A surface built largely from helices, with alanine and glycine among its exposed residues, gives a binder little to grip. The site considered here, on a stress-response A/B barrel domain-containing protein from a Dehalococcoidia bacterium, mixed such small residues with larger hydrophobic and charged ones. The problem was to cover its nonpolar parts closely without burying an unpaired charge.

Target sequence: MIRHIVTITLLENAPAKDIEAFFEELTPISEHPKAMDYHCGWNFQDIGQRCDIGISCTFANQADFEEYMASPDHTQPGAILARISKHYSVIDFKEGSPAEGRADTWSRRGSS

Starting minibinder, 74 residues: MTKEEKIALLSARVEDVLAASEENDAGYERDKEAYKGSSEEIIQAVYRAHIAISSGLQDQLFELFRQIREVEAQ

A model of the two together, with the target as the first chain:
Amino acid sequence: MIRHIVTITLLENAPAKDIEAFFEELTPISEHPKAMDYHCGWNFQDIGQRCDIGISCTFANQADFEEYMASPDHTQPGAILARISKHYSVIDFKEGSPAEGRADTWSRRGSS
Amino acid sequence: MTKEEKIALLSARVEDVLAASEENDAGYERDKEAYKGSSEEIIQAVYRAHIAISSGLQDQLFELFRQIREVEAQ
């Protein structure tokens, strides 16, 4: 199974109506037939630097994940997200195994 | 150029990016059908090209809205 996690940090002054419109745009995504165990919520922790919104779901296999990633509901409407967000992050990983055997070959490629 | 004129130009660019995203999705649906039955390497190349374009358009959208906010703050 593949775990898909998105975290979103909002702009300090993001308008409430735009945030509501963003959650409305998530509805068809949350109902995607291949997305399982879908959860979306506000971060309740207010200590330290935190993301504001979290999204999580799973996919049975790589083909289902790729179908979801390529769906128009997922690929299209970034306008509201881009308007209300400071940034977002995405991670996709295989569930059920601990992080196996890559630490000794890992290379930091994101340093500028 | 006025604030309003700058925002109008940037907003027009937002609309261009949204139109490009719709064309990328429509093009992917056509390519999936055209390459149906092809090798896995070809099917993956079509998928990866589509995702790369989608990711780049999303980055452009974030940058355009960042610029709009900068102009609004002037």

All structures were models, and effects on binding were predicted by scoring them rather than measured. Below, target residues are always marked as such, and all others belong to the binder. Helix 2 of the binder made most of the initial contacts, with support from helix 1. Each mutant was compared with the baseline, the best design up to that point.

The first mutant, S54N/L61I/F62Y, changed helix 2, where S54 lay against target T75, L61 against target A79 and A82, and F62 among target L81, A82, S85 and Y88. It was far inferior by the score and could not be placed reliably on the target. A hydroxyl at 62 may have suited that largely nonpolar patch poorly, but no change was isolated.

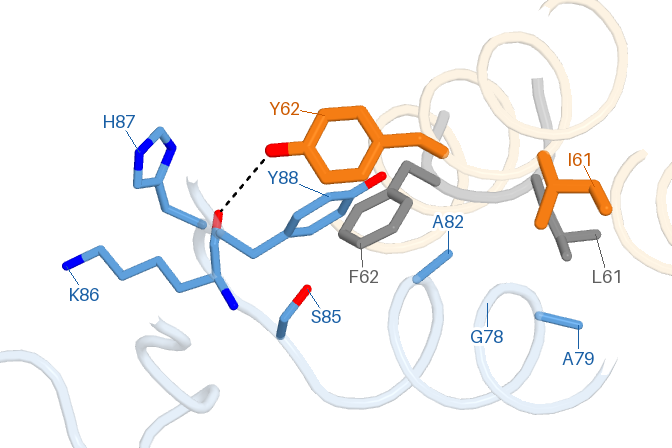
Binder changes F62Y and L61I near target A79, A82, S85 and Y88, with old side chains in gray, new ones in orange and target residues in blue. The close-ups each come from a single predicted structure, whose polar contacts are dashed; the description keeps to bonds found in a majority of the models.

In Y47F/H50Y/F62M, F62 was replaced along with Y47, which touched target E66 and A70, and H50, which touched target A70. The combination was predicted to be harmful. Its binding geometry was uncertain, so contacts could not explain the loss.

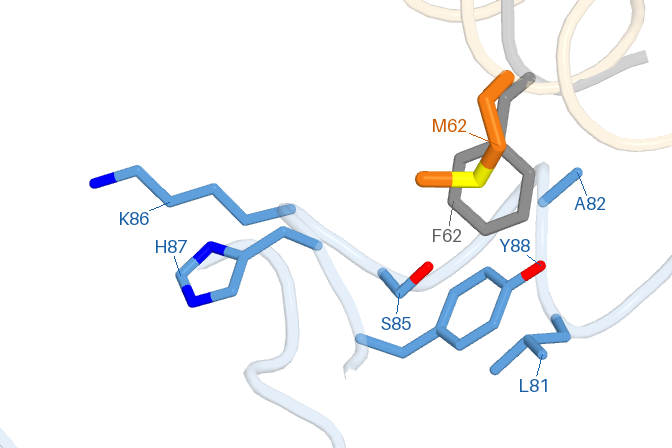
Binder change F62M beside target L81, A82, S85 and Y88.

Y47M/S54L/R69F spanned helix 2, from Y47 on target E66 and A70, past S54 on target T75, to R69 on target loop residue L11. The modelled interaction got much weaker. No dependable arrangement of the chains emerged, and any of the changes could have been responsible.

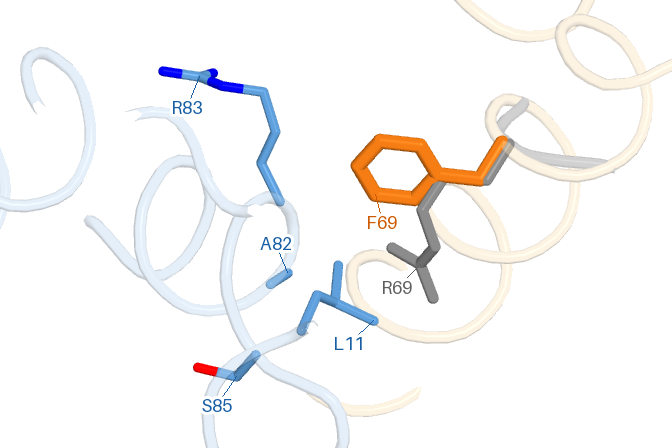
Binder change R69F, overlaid on the earlier design's pose, near target L11 and R83.

Y47S alone removed the ring that rested on target E66 and A70. This was predicted to boost binding greatly, and the mutant became the baseline. S47 still touched target E66, while Y28 gained contact with target S71, E29 with target P72 and R48 with target E66. H50 lost target A70, and Q58 lost target Y88. The tyrosine had probably been too bulky here, and a small residue let both binder helices settle differently.

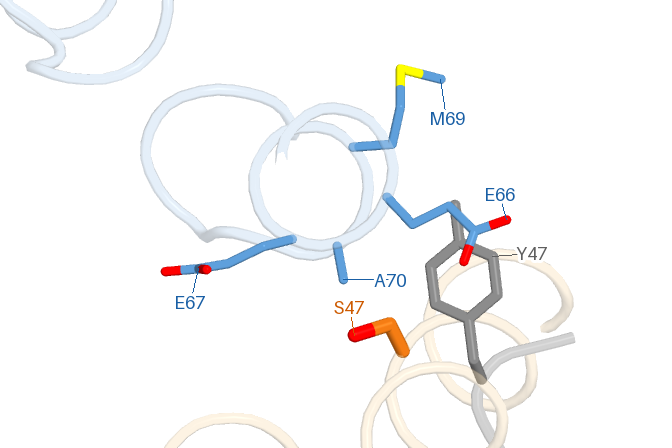
Binder change Y47S facing target E66, E67, M69 and A70.

On helix 1, Y28M replaced a ring lying against target A70 and S71. The mutant was inferior by the score. Methionine reached only target A70, and E29 parted from target P72, although K32 gained a salt bridge to target E67. A flexible chain perhaps covered the start of this target loop less well than a flat ring.

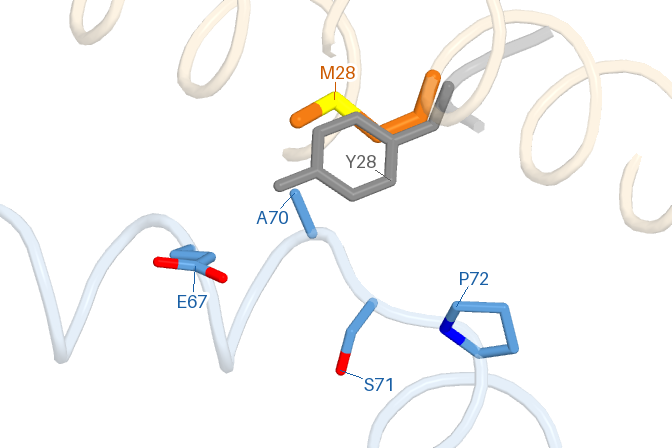
Binder change Y28M near target E67, A70, S71 and P72.

Q58, midway along helix 2, sat against target G78 and hydrogen-bonded to its backbone. Q58Y was predicted to diminish binding sharply. Tyrosine touched target T75 and G78 and bonded to the backbone of target T75 instead, while E29 lost target P72 and L61 lost target A82. Glycine lets a neighbouring helix approach closely, and the ring may have disturbed that fit.

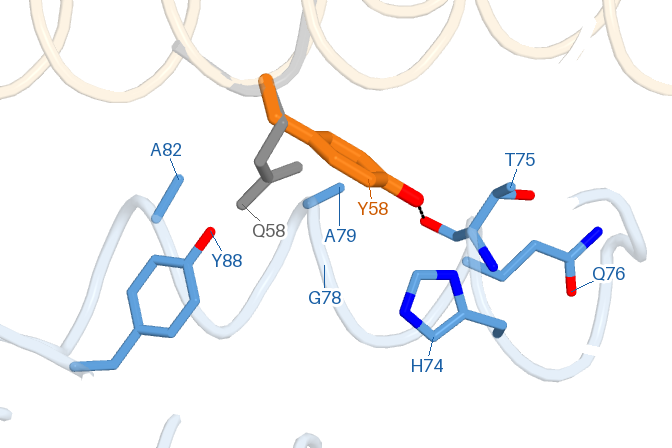
Binder change Q58Y with target T75, G78, A82 and Y88.

I51E put a carboxylate where isoleucine on helix 2 had nestled among target E66, M69 and A70. By the score it was far inferior, and the model gave no reliable placement. Burying a negative charge against methionine and alanine, beside another glutamate, was a likely cost.

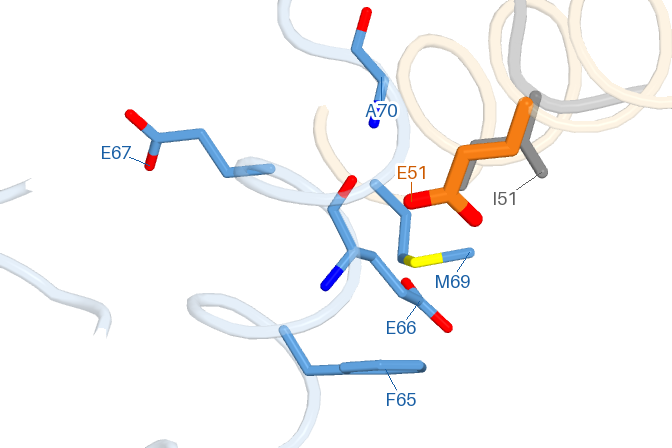
Binder change I51E, overlaid on the earlier design's pose, against target E66, M69 and A70.

D25E lengthened a helix 1 side chain that touched target P72 and hydrogen-bonded to target T75. The modelled interaction weakened. Glutamate kept those contacts, but E29 no longer met target P72, suggesting that the shorter aspartate held the helix at a better distance from the loop.

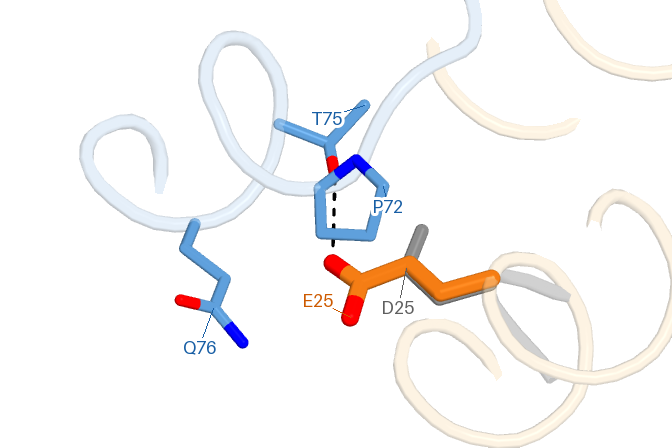
Binder change D25E beside target P72, T75 and Q76.

Near the end of helix 2, R69I replaced the arginine lying on target L11. It was predicted to be very harmful and left the pose uncertain. Although isoleucine is a natural partner for leucine, it may have lacked arginine's reach or its tolerance of solvent.

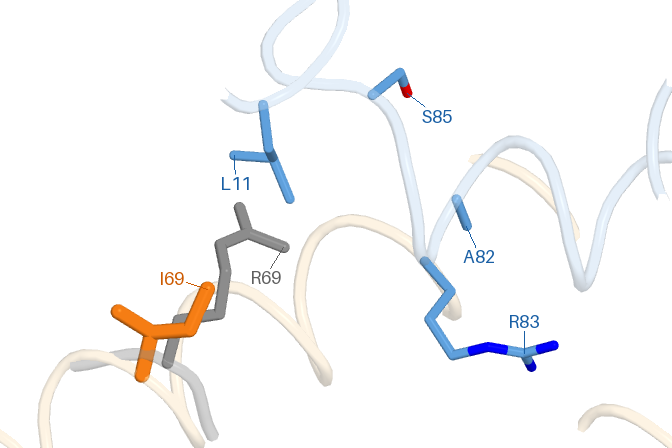
Binder change R69I, overlaid on the earlier design's pose, near target L11, R83 and S85.

Y28L/E40V/F65D altered both helices: Y28 had contacted target A70 and S71, E40 had grazed target A63, and F65 had covered target A82 and R83. Predicted binding diminished greatly, with no trustworthy pose. Losing aromatic packing and setting a charge against alanine were plausible causes that could not be separated.

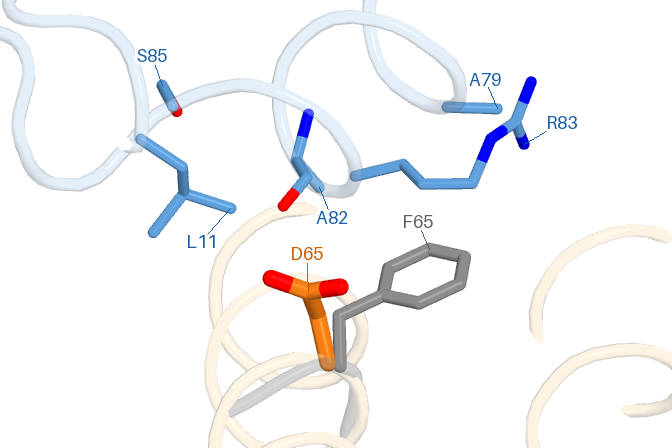
Binder change F65D, overlaid on the earlier design's pose, near target A79, A82 and R83.

I51M exchanged the branched side chain on target E66, M69 and A70 for an unbranched hydrophobic one. The result was inferior by the score. Methionine met the same residues, but E29 lost target P72. Together with I51E, this suggested that the position needed isoleucine's compact shape as well as its nonpolar character.

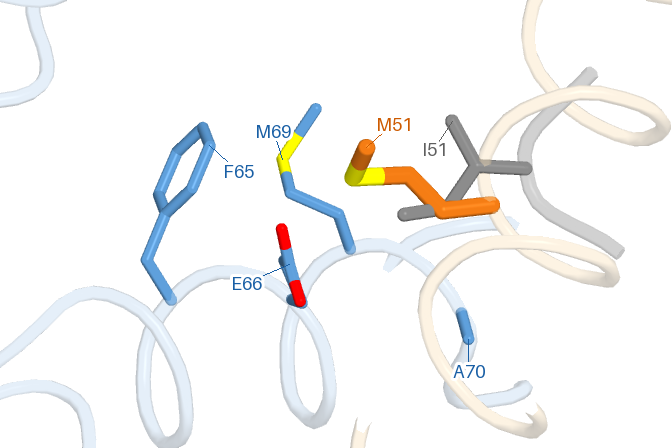
Binder change I51M among target F65, E66, M69 and A70.

F65V shrank the helix 2 side chain covering target A82 and R83. This change was predicted to diminish binding. Valine retained only target A82, so the ring's value probably lay in spanning across to target R83.

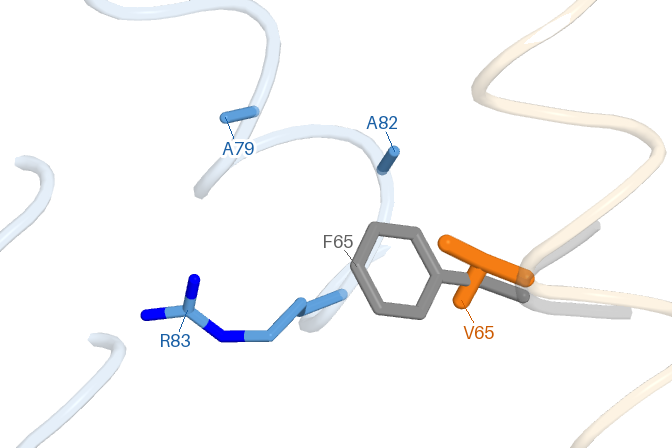
Binder change F65V opposite target A79, A82 and R83.

In E29D/K32Q/Q58H, the original E29 rested on target P72, K32 brushed target E67, and Q58 bonded to the backbone of target G78. The modelled interaction became far weaker. Histidine kept the backbone bond, added contact with target A82 and Y88, and hydrogen-bonded to the latter. D29, however, scarcely reached target P72, and Q32 remained marginal. The loosened loop contact may have mattered, but the contacts did not readily explain so large a loss.

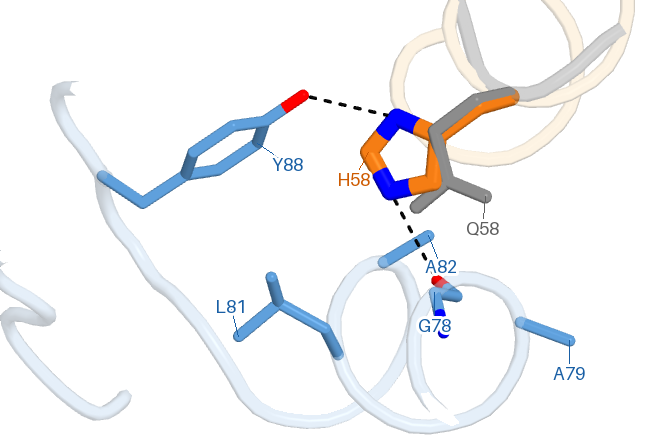
Binder change Q58H with target G78, A82 and Y88.

Y28W/Q58I enlarged the ring on target A70 and S71 and removed the amide bonded to target G78. The pair was predicted to be strongly harmful. W28 kept only target A70, and I58 touched target G78 without a hydrogen bond. E29, S47 and L61 lost target P72, E66 and A82, respectively. Such scattered losses suggested that one or both new shapes had shifted the whole binder.

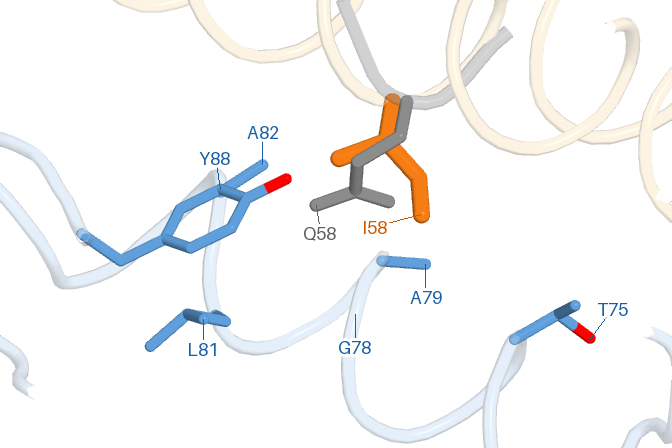
Binder change Q58I near target G78, A82 and Y88.

L18I/E23A/S54Y involved residues that had little hold on the target. On helix 1, L18 only grazed target A79 and E23 had no steady partner, while S54 on helix 2 by now just brushed target T75. The mutant was superior by the score, and all three changes joined Y47S in the baseline. I18 settled against target A79 and Y54 against target H74 and T75, though L61 lost target A82. Filling loosely packed space probably helped, but the share of each change was unknown.

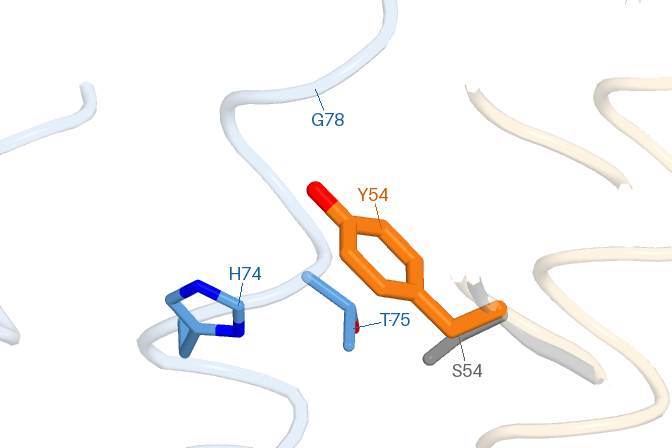
Binder change S54Y beside target H74, T75 and G78.

Q44M/Q58E/F62L changed helix 2 where Q44 met target A63, Q58 bonded to target G78, and F62 sat among target L81, A82, S85 and Y88. It was predicted to diminish binding severely, and no convincing complex was obtained. A carboxylate near the target backbone or the loss of the ring at 62 could each have been costly.

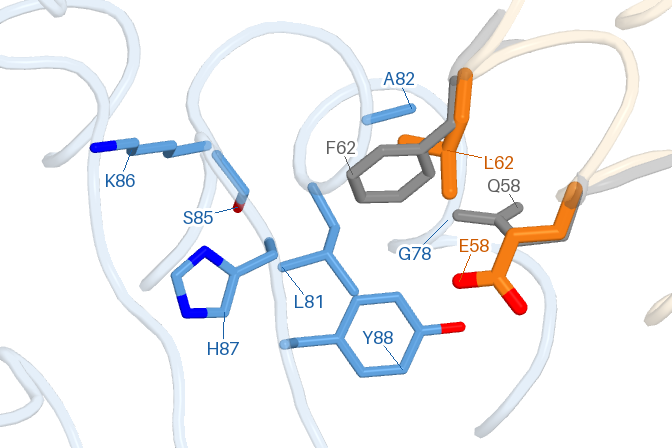
Binder changes F62L and Q58E, overlaid on the earlier design's pose, near target G78, L81, A82, S85 and Y88.

E15D/Q44R/S47Y returned tyrosine to 47, where serine touched target E66, and also replaced Q44, on target A63, and E15, which had no steady contact. This mutant was far inferior by the score. R44 formed a salt bridge with target E66, and Y47 lay across target E66, M69 and A70. Meanwhile R48 lost both its packing and its salt bridge with target E66, and Y28 lost target S71. This partly reversed the gains of Y47S, making the restored ring the likeliest cause.

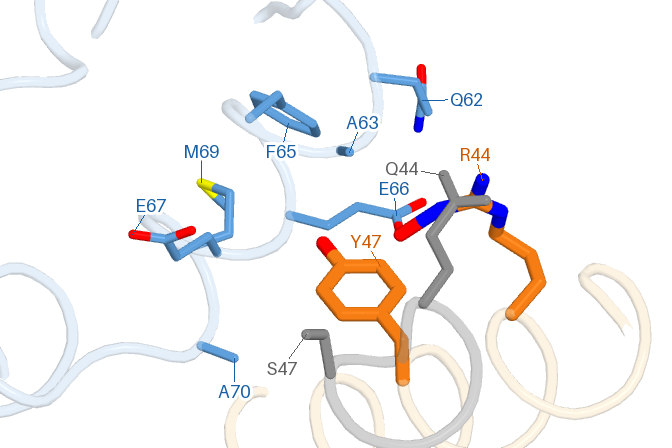
Binder changes S47Y and Q44R facing target A63, E66, M69 and A70.

Y28F/R48N took the hydroxyl from the ring on target A70 and S71 and removed the arginine that lay against target E66 and paired with its charge. The modelled interaction weakened greatly, and the binder's position became uncertain. The missing salt bridge was a plausible reason, although a role for the hydroxyl could not be excluded.

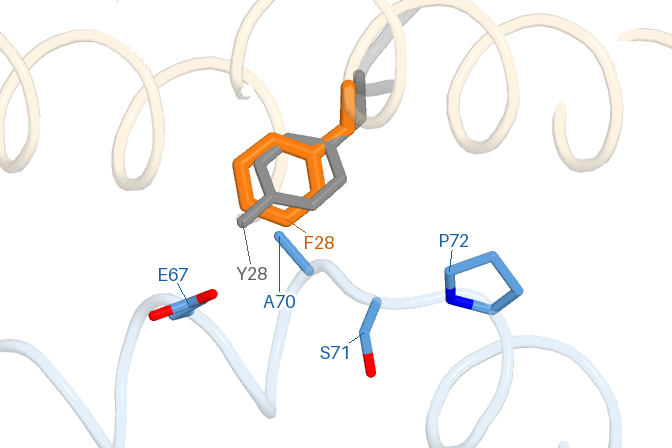
Binder change Y28F near target A70, S71 and P72.

Q44R/Q58L replaced two glutamines on helix 2, one touching target A63 and the other hydrogen-bonded to the backbone of target G78. The pair was predicted to be helpful, and both changes were kept. R44 lay along target Q62 and A63 and formed a salt bridge with target E66, this time with serine at 47 and the R48 bridge intact. L58 gave up the hydrogen bond but touched target G78 and Y88. Added charge pairing and a snug nonpolar fit may both have contributed, but neither change was tested alone.

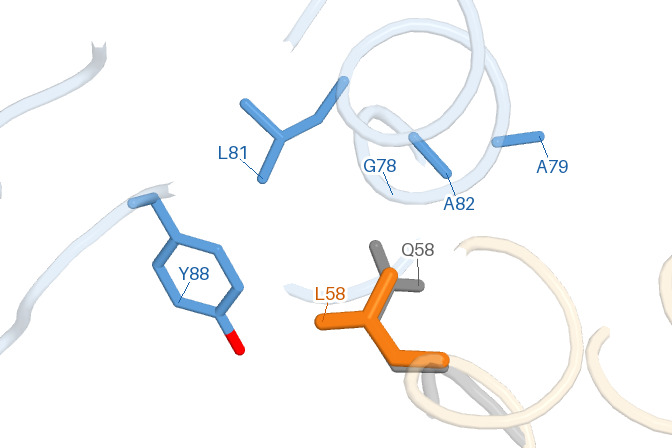
Binder change Q58L among target G78, L81, A82 and Y88.

The best design overall carried L18I/E23A/Q44R/Y47S/S54Y/Q58L. It was far superior to the start by the score, and its interface was predicted with confidence.

Final sequence: MTKEEKIALLSARVEDVIAASEANDAGYERDKEAYKGSSEEIIRAVSRAHIAIYSGLLDQLFELFRQIREVEAQ

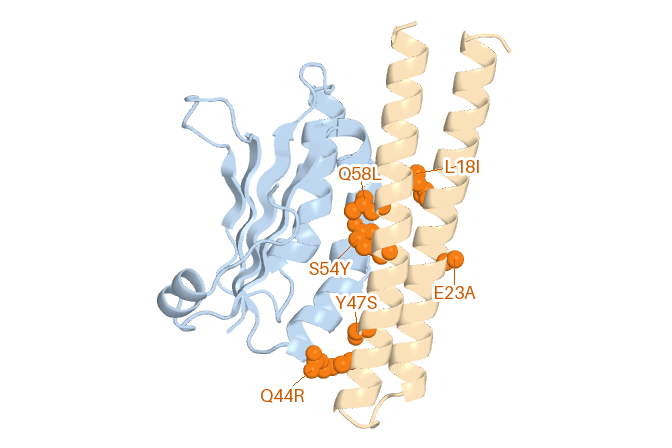
The final complex, with the target in pale blue, the binder in pale orange and the side chains that differ from the start as orange spheres.

The predictions favored a closely fitted, largely nonpolar stripe along helix 2. It ran from a compact, branched I51 on target M69 and A70, through Y54 on target H74 and T75, L58 on target G78 and Y88, and L61 on target A79, to the rings of F62 and F65 around target A82. Arginines flanked it, with R44 and R48 pairing with target E66 and R69 reaching target L11. On helix 1, the preferred design set I18 on target A79, a short D25 bonded to target T75, Y28 on target A70 and S71, and E29 on target P72. Support for the choices at 18, 29, 44, 48, 54, 61 and 62, and for leucine at 58, came only from combined changes.

The clearest predicted gain came from a small serine in place of tyrosine at 47. The predictions disfavored bulk there, a charged or flexible chain at 51, a ring at 58, a longer acid at 25, and shorter branched chains at 65 and 69. Every mutant that replaced Y28 or F62 was also inferior by the score. New local contacts were no guarantee of improvement, and the better models added packing while keeping helix 1 seated against the loop at target S71 and P72.